# Minibinder design against a Corynebacterium DUF4237 protein

The target is a DUF4237 domain-containing protein from an unclassified Corynebacterium, and the sequence used here may be just one domain of it.

Target sequence: MMKDLPEGKVLDRIGNLNGKFLGDAGDSFPMRSMHPDRPFEKYTKVVRTDKPLPDDIRVRFGEIAPAFEQPGGGTQYIFERITGIGKNGPEVELVSLQELIKLKIFRKVV

Starting binder, 75 residues: VSFDDDEDEEMVGFIDFKRRIAVLYVDNGYDEIIIYIYEDGTFSVYLKNLKRPLRKYLKRARKLAELLRERLRER

Folding the sequences together gives this model.
Amino acid sequence: MMKDLPEGKVLDRIGNLNGKFLGDAGDSFPMRSMHPDRPFEKYTKVVRTDKPLPDDIRVRFGEIAPAFEQPGGGTQYIFERITGIGKNGPEVELVSLQELIKLKIFRKVV
Amino acid sequence: VSFDDDEDEEMVGFIDFKRRIAVLYVDNGYDEIIIYIYEDGTFSVYLKNLKRPLRKYLKRARKLAELLRERLRER
């Protein structure tokens, strides 16, 4: 069941596949609040499949705040895995792009 | 390839308009933190790992809280 991201939605990542912060394809560096001197050597574009998210994975997204003297305004996507139930509520960890591809939630766009 | 300084530092703040919260995620080689920021200005801070002073992250969270209130008023 696709609750938050429809099949065909295109996201990307500026950075290695072990990273967890995804953006909208086409957002500029300033819109992503990326430090202008940050080197980047990898760029991966992915497309959302029709596979429902597993019950223990959820997506959160919203408008990127200003940082590093950049305006923000793009969209940040983060996938969280619920790993347990602690005394103070659910325990979560962030899910990497590499894992999302392995789970077939996303597929690379060549 | 050798690891250098803060080259893998990742931090992002954003506003989740549907849930009317802001979130600061920190996931770098030193600190692993999630701060949920609510409309009333309170925070929920979850520290998986903290090696650097928390003070700078809380400062950013306070700025993000002000932005949250401003953006929610616009919408």

The site is a group of target strands and adjoining loops. The binder's first strand pairs with the target backbone at Glu63 and Ala65. Beside this pairing, the target presents nonpolar Phe21, Ile78 and Leu94 among charged Arg13, Lys20, Arg60 and Glu80.

All structures here are computer models, and all outcomes are predictions drawn from them, not measurements. Each variant is compared with the baseline, the best design up to that point.

## The N-terminus and the sheet face

The first replacement is Val1→Met, at a binder loop position with no lasting target contact. The variant ranks higher and becomes the baseline. Methionine makes no lasting contact either, so the interface does not explain the gain.

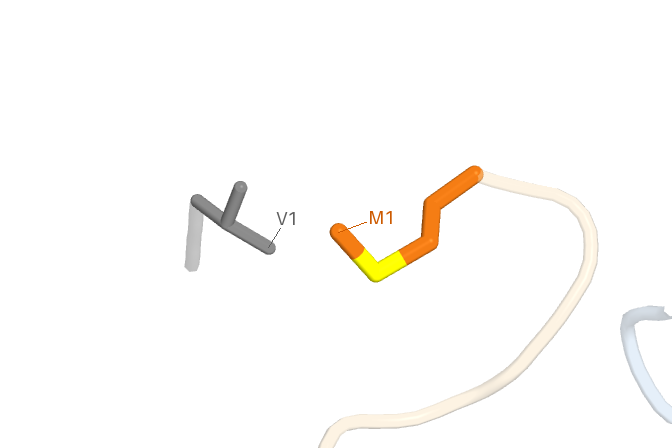
Val1→Met, with no target residue near enough to draw; close-ups show old side chains in gray, new ones in orange and target residues in blue. Only one of the repeated predictions is pictured each time, with dashes for its possible hydrogen bonds; the description keeps to bonds found in a majority of the models.

Tyr25→Phe removes a hydroxyl from the binder's second strand, where tyrosine rests against target Phe21, Ile78 and Leu94 and hydrogen-bonds to Glu80. This variant ranks far lower. The ring now touches Lys20, Phe21 and Leu94, but loses Ile78 and the hydrogen bond. Binder Glu32, Ile34 and Tyr36 gain contacts without making up the difference. The hydroxyl probably both satisfies Glu80 and positions the ring.

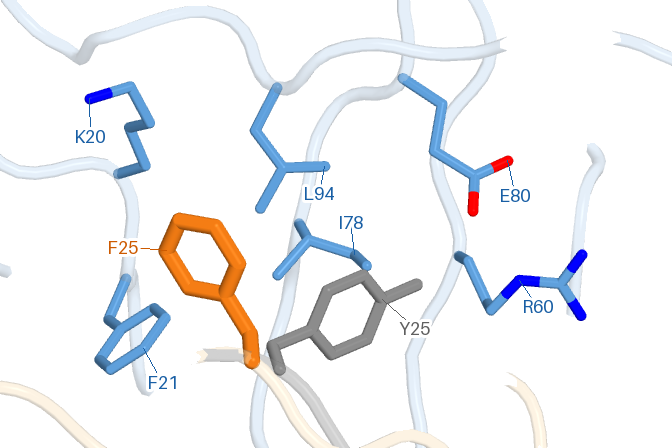
Tyr25→Phe with target Lys20, Phe21, Arg60, Ile78, Glu80 and Leu94.

## The paired strand and its surroundings

Ile15→Glu alters a first-strand residue whose backbone hydrogen-bonds to that of target Glu63. The result ranks far lower, with no reliable bound pose. Glutamate could form the same backbone bonds, but it favors strands less than isoleucine does and may be repelled by Glu63.

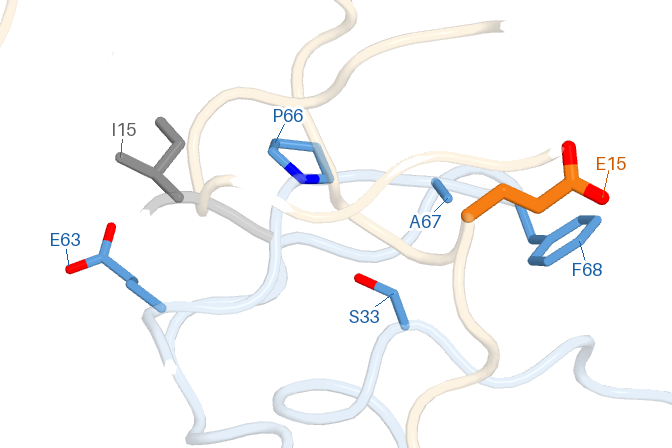
Ile15→Glu overlaid on the baseline pose, with target Ser33, Glu63, Pro66, Ala67 and Phe68.

Phe3→Leu and Lys48→Phe come together. In the baseline, the binder's loop residue Phe3 only grazes target Pro39, and its fourth-strand Lys48 grazes Glu93. The pair ranks lower. Leu3 has no persistent contact, and Phe48 just brushes Val92 and Glu93. Binder Ile21, Glu32 and Ile34 gain contacts, while Tyr25 loses Ile78 and its bond to Glu80. That disturbance may account for the drop, though neither replacement can be singled out.

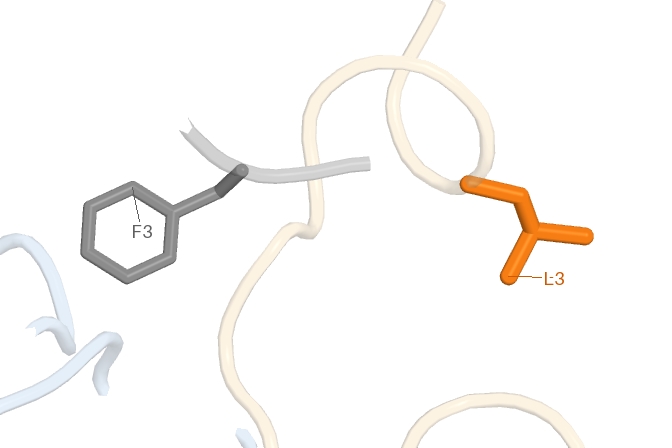
Phe3→Leu, with no target residue near enough to draw.

The next variant combines Phe14→Ile and Asp16→Glu in the first strand. Binder Phe14 lies across target Arg60, Phe61, Gly62, Gln76 and Ile78, while Asp16 forms a salt bridge with Arg60. It ranks far lower, and its placement on the target is uncertain. Isoleucine may cover the surface over the glycine less well than a flat ring, or the longer glutamate may misplace its charge.

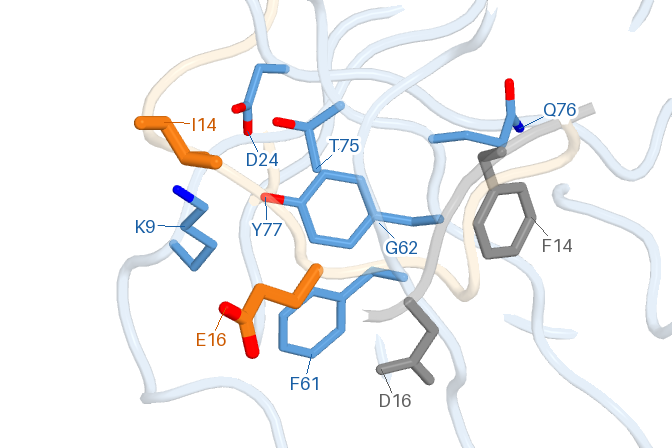
Phe14→Ile and Asp16→Glu overlaid on the baseline pose, with target Lys9, Asp24, Phe61, Gly62, Thr75, Gln76 and Tyr77.

Ile34→Trp enlarges a third-strand binder residue that lightly touches target Val92 and Leu94. The design ranks far lower and lacks a dependable pose. Light contact need not mean spare room, and the indole may be too bulky here.

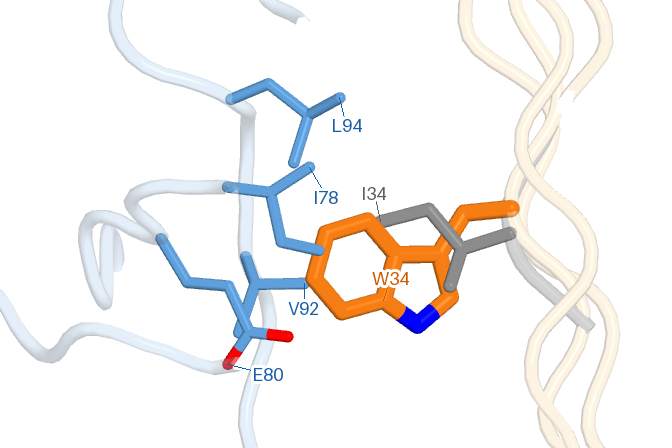
Ile34→Trp with target Ile78, Glu80, Val92 and Leu94.

Met11→Ala shortens a first-strand side chain that leans on target Phe68, and the accompanying Asp16→Asn neutralizes the partner of target Arg60. Together they rank far lower, leaving the binding mode unresolved. Reduced nonpolar contact, the missing charge or both could be responsible.

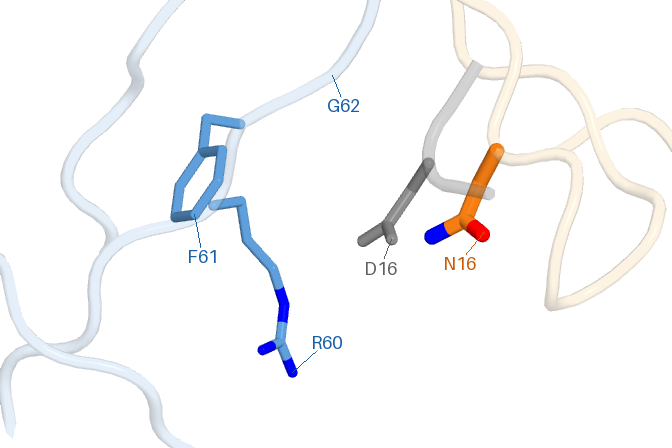
Asp16→Asn with target Arg60, Phe61 and Gly62.

Val12→Thr exchanges a methyl for a hydroxyl where the binder's first strand meets target Phe21, Ile64 and Gln76. Despite the similar shape, the variant ranks far lower. Threonine keeps Phe21 and Gln76 but loses Ile64. Binder Glu10 slips off Phe21, and Tyr25 loses Ile78 and its Glu80 bond, although Tyr25 and Ile34 gain other contacts. A hydroxyl in this largely nonpolar spot probably unsettles the neighboring packing.

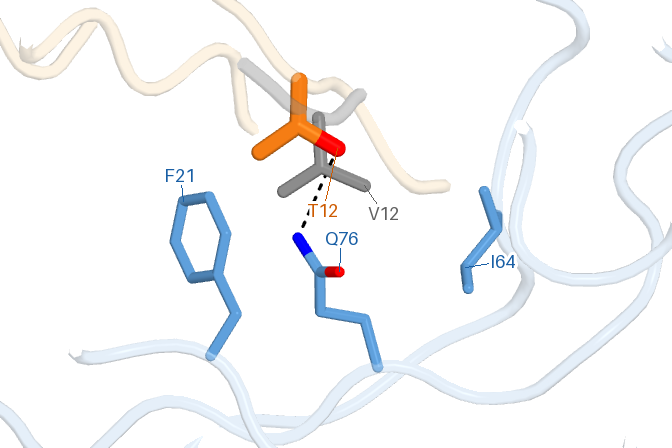
Val12→Thr with target Phe21, Ile64 and Gln76.

Asp16→Ser changes only the binder's salt-bridge partner for target Arg60. It ranks far lower, with no convincing complex. Because this replacement stands alone, it shows that position 16 matters in the model, most likely through its negative charge.

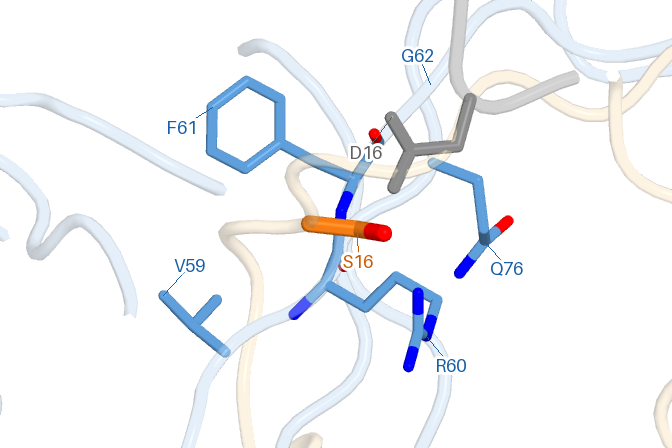
Asp16→Ser overlaid on the baseline pose, with target Val59, Arg60, Phe61, Gly62 and Gln76.

Asp8→Glu lengthens a binder loop residue that makes glancing contact with target Arg13 and Asn16. The variant ranks about the same, and the baseline stays. Glutamate finds no regular partner, suggesting that this position contributes little to the interface.

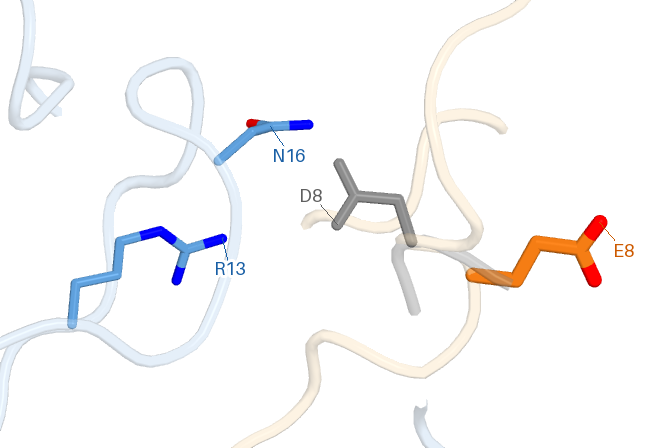
Asp8→Glu with target Arg13 and Asn16.

Phe14→Tyr adds a hydroxyl to the binder ring lying over target Gly62 and its neighbors. It comes with Asp27→Glu in the second strand, where aspartate touches target Lys20 and forms a salt bridge with it. This combination ranks far lower and cannot be placed with confidence. The hydroxyl may not fit, or the longer acid may suit Lys20 poorly; the variant cannot distinguish these explanations.

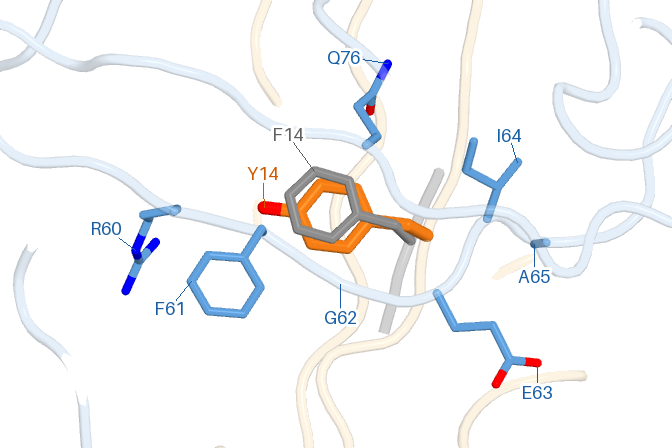
Phe14→Tyr with target Arg60, Phe61, Gly62, Glu63, Ile64, Ala65 and Gln76.

Asp16→Glu, at the salt bridge to target Arg60, is next paired with Leu67→Phe, where the binder's helix rests on target Ala65. The variant ranks far lower, without a trustworthy pose. Both variants containing Glu16 fare badly, which hints that length matters as well as charge. Each carries another replacement, however, and here phenylalanine could be crowding Ala65.

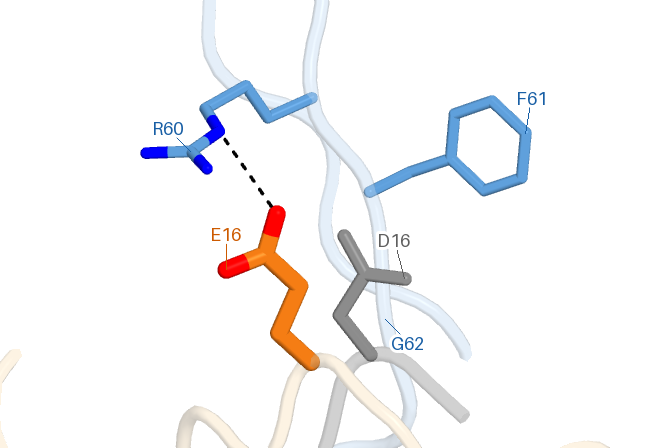
Asp16→Glu with target Arg60, Phe61 and Gly62.

Glu10→Ile replaces a first-strand binder residue that forms salt bridges with target Arg13 and Arg38 and lies against Phe21. It ranks far lower, and no well-defined pose emerges. Isoleucine might still touch Phe21, but it offers the two arginines no countercharge, the likely cause of the drop.

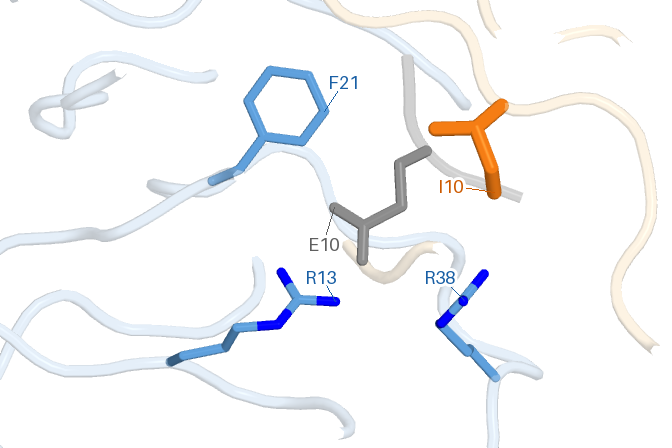
Glu10→Ile with target Arg13, Phe21 and Arg38.

Phe17→Gln affects the binder loop just after the paired strand, where the ring sits against target Glu63. This design ranks far lower, with an uncertain pose. One contact hardly explains so large an effect, so the ring may also support the binder's own structure.

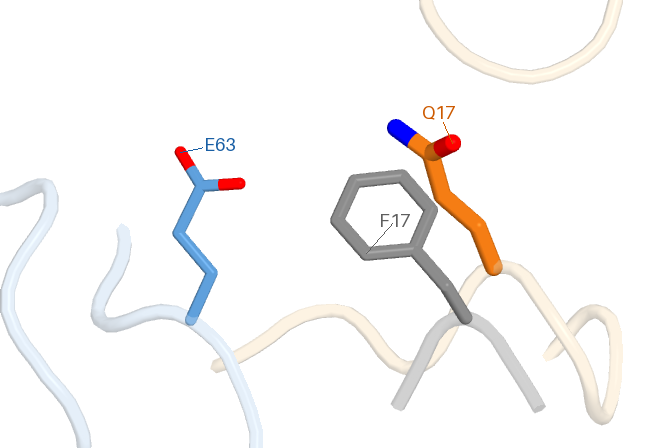
Phe17→Gln with target Glu63.

## The flanks of the interface

Tyr46→Gln changes a fourth-strand binder residue that hydrogen-bonds to the backbone of target Asn88, in a loop. The variant ranks higher and becomes the baseline. Glutamine instead lies against Glu91 and hydrogen-bonds to the backbone of Val92. Its flexible amide may be better anchored on this strand than tyrosine is on the loop. Binder Tyr36 loses its hydrogen bond to Glu80, so that bond appears dispensable.

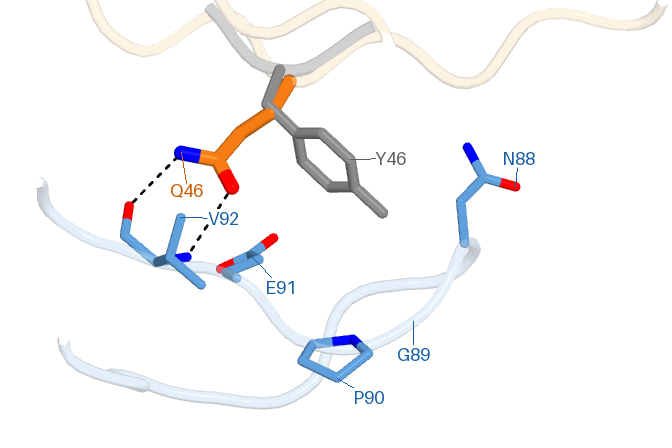
Tyr46→Gln with target Asn88, Gly89, Pro90, Glu91 and Val92.

Arg19→His and Glu32→Leu are then made together. The binder's loop residue Arg19 sits near the like charge of target Arg60, and its third-strand Glu32 has no consistent contact. The pair ranks higher and is carried forward. His19 touches target Met1 and hydrogen-bonds to its backbone, Leu32 settles against Leu94, and binder Asp27 gives up its packing on Lys20. Relief of charge repulsion and added nonpolar contact are both plausible causes, and their shares are unknown.

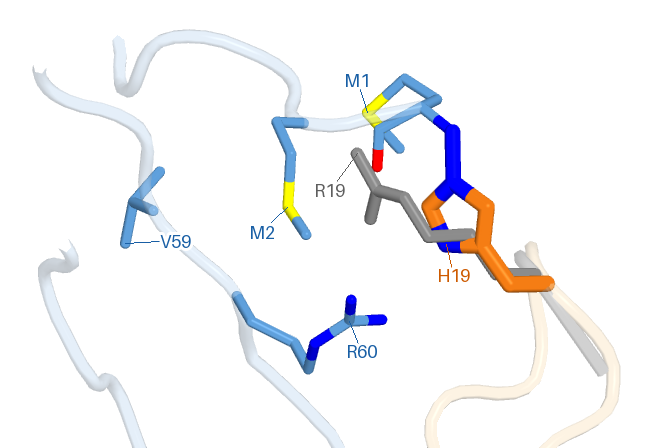
Arg19→His with target Met1, Met2, Val59 and Arg60.

## What this target asks of a binder

The best design carries Val1→Met, Arg19→His, Glu32→Leu and Tyr46→Gln. It ranks far higher than the starting binder, and its interface is predicted with confidence.

Final sequence: MSFDDDEDEEMVGFIDFKHRIAVLYVDNGYDLIIIYIYEDGTFSVQLKNLKRPLRKYLKRARKLAELLRERLRER

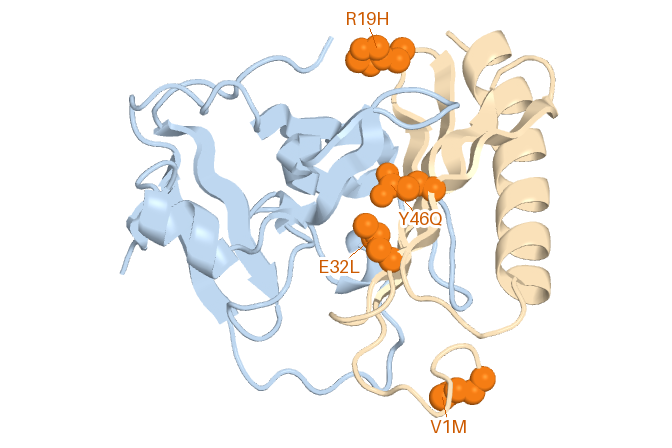
The final complex, with the target in pale blue, the binder in pale orange and side chains that differ from the start as orange spheres.

The predictions favor preserving the binder's first strand, paired through Gly13 and Ile15 with target Ala65 and Glu63. They favor an acid at binder position 10 for Arg13 and Arg38, nonpolar valine at 12 for Phe21 and Ile64, isoleucine at 15, aspartate at 16 for Arg60, and phenylalanine at 17. Phe14 covers a broad patch and is worth keeping, although it is never replaced alone.

On the adjoining sheet, the models prefer tyrosine at binder position 25, with its ring on target Phe21, Ile78 and Leu94 and its hydroxyl on Glu80. At the flanks, they favor glutamine at 46 for the Val92 backbone and, as a pair, histidine at 19 near target Met1 and leucine at 32 against Leu94. Binder Asp27, Leu67 and Arg71 also keep their contacts with target Lys20, Ala65 and Glu63, respectively, but none is tested individually.

The predictions argue against removing the binder's acids at 10 or 16, putting polar side chains at 12, 15 or 17, dropping the hydroxyl at 25, or placing a residue as bulky as tryptophan at 34.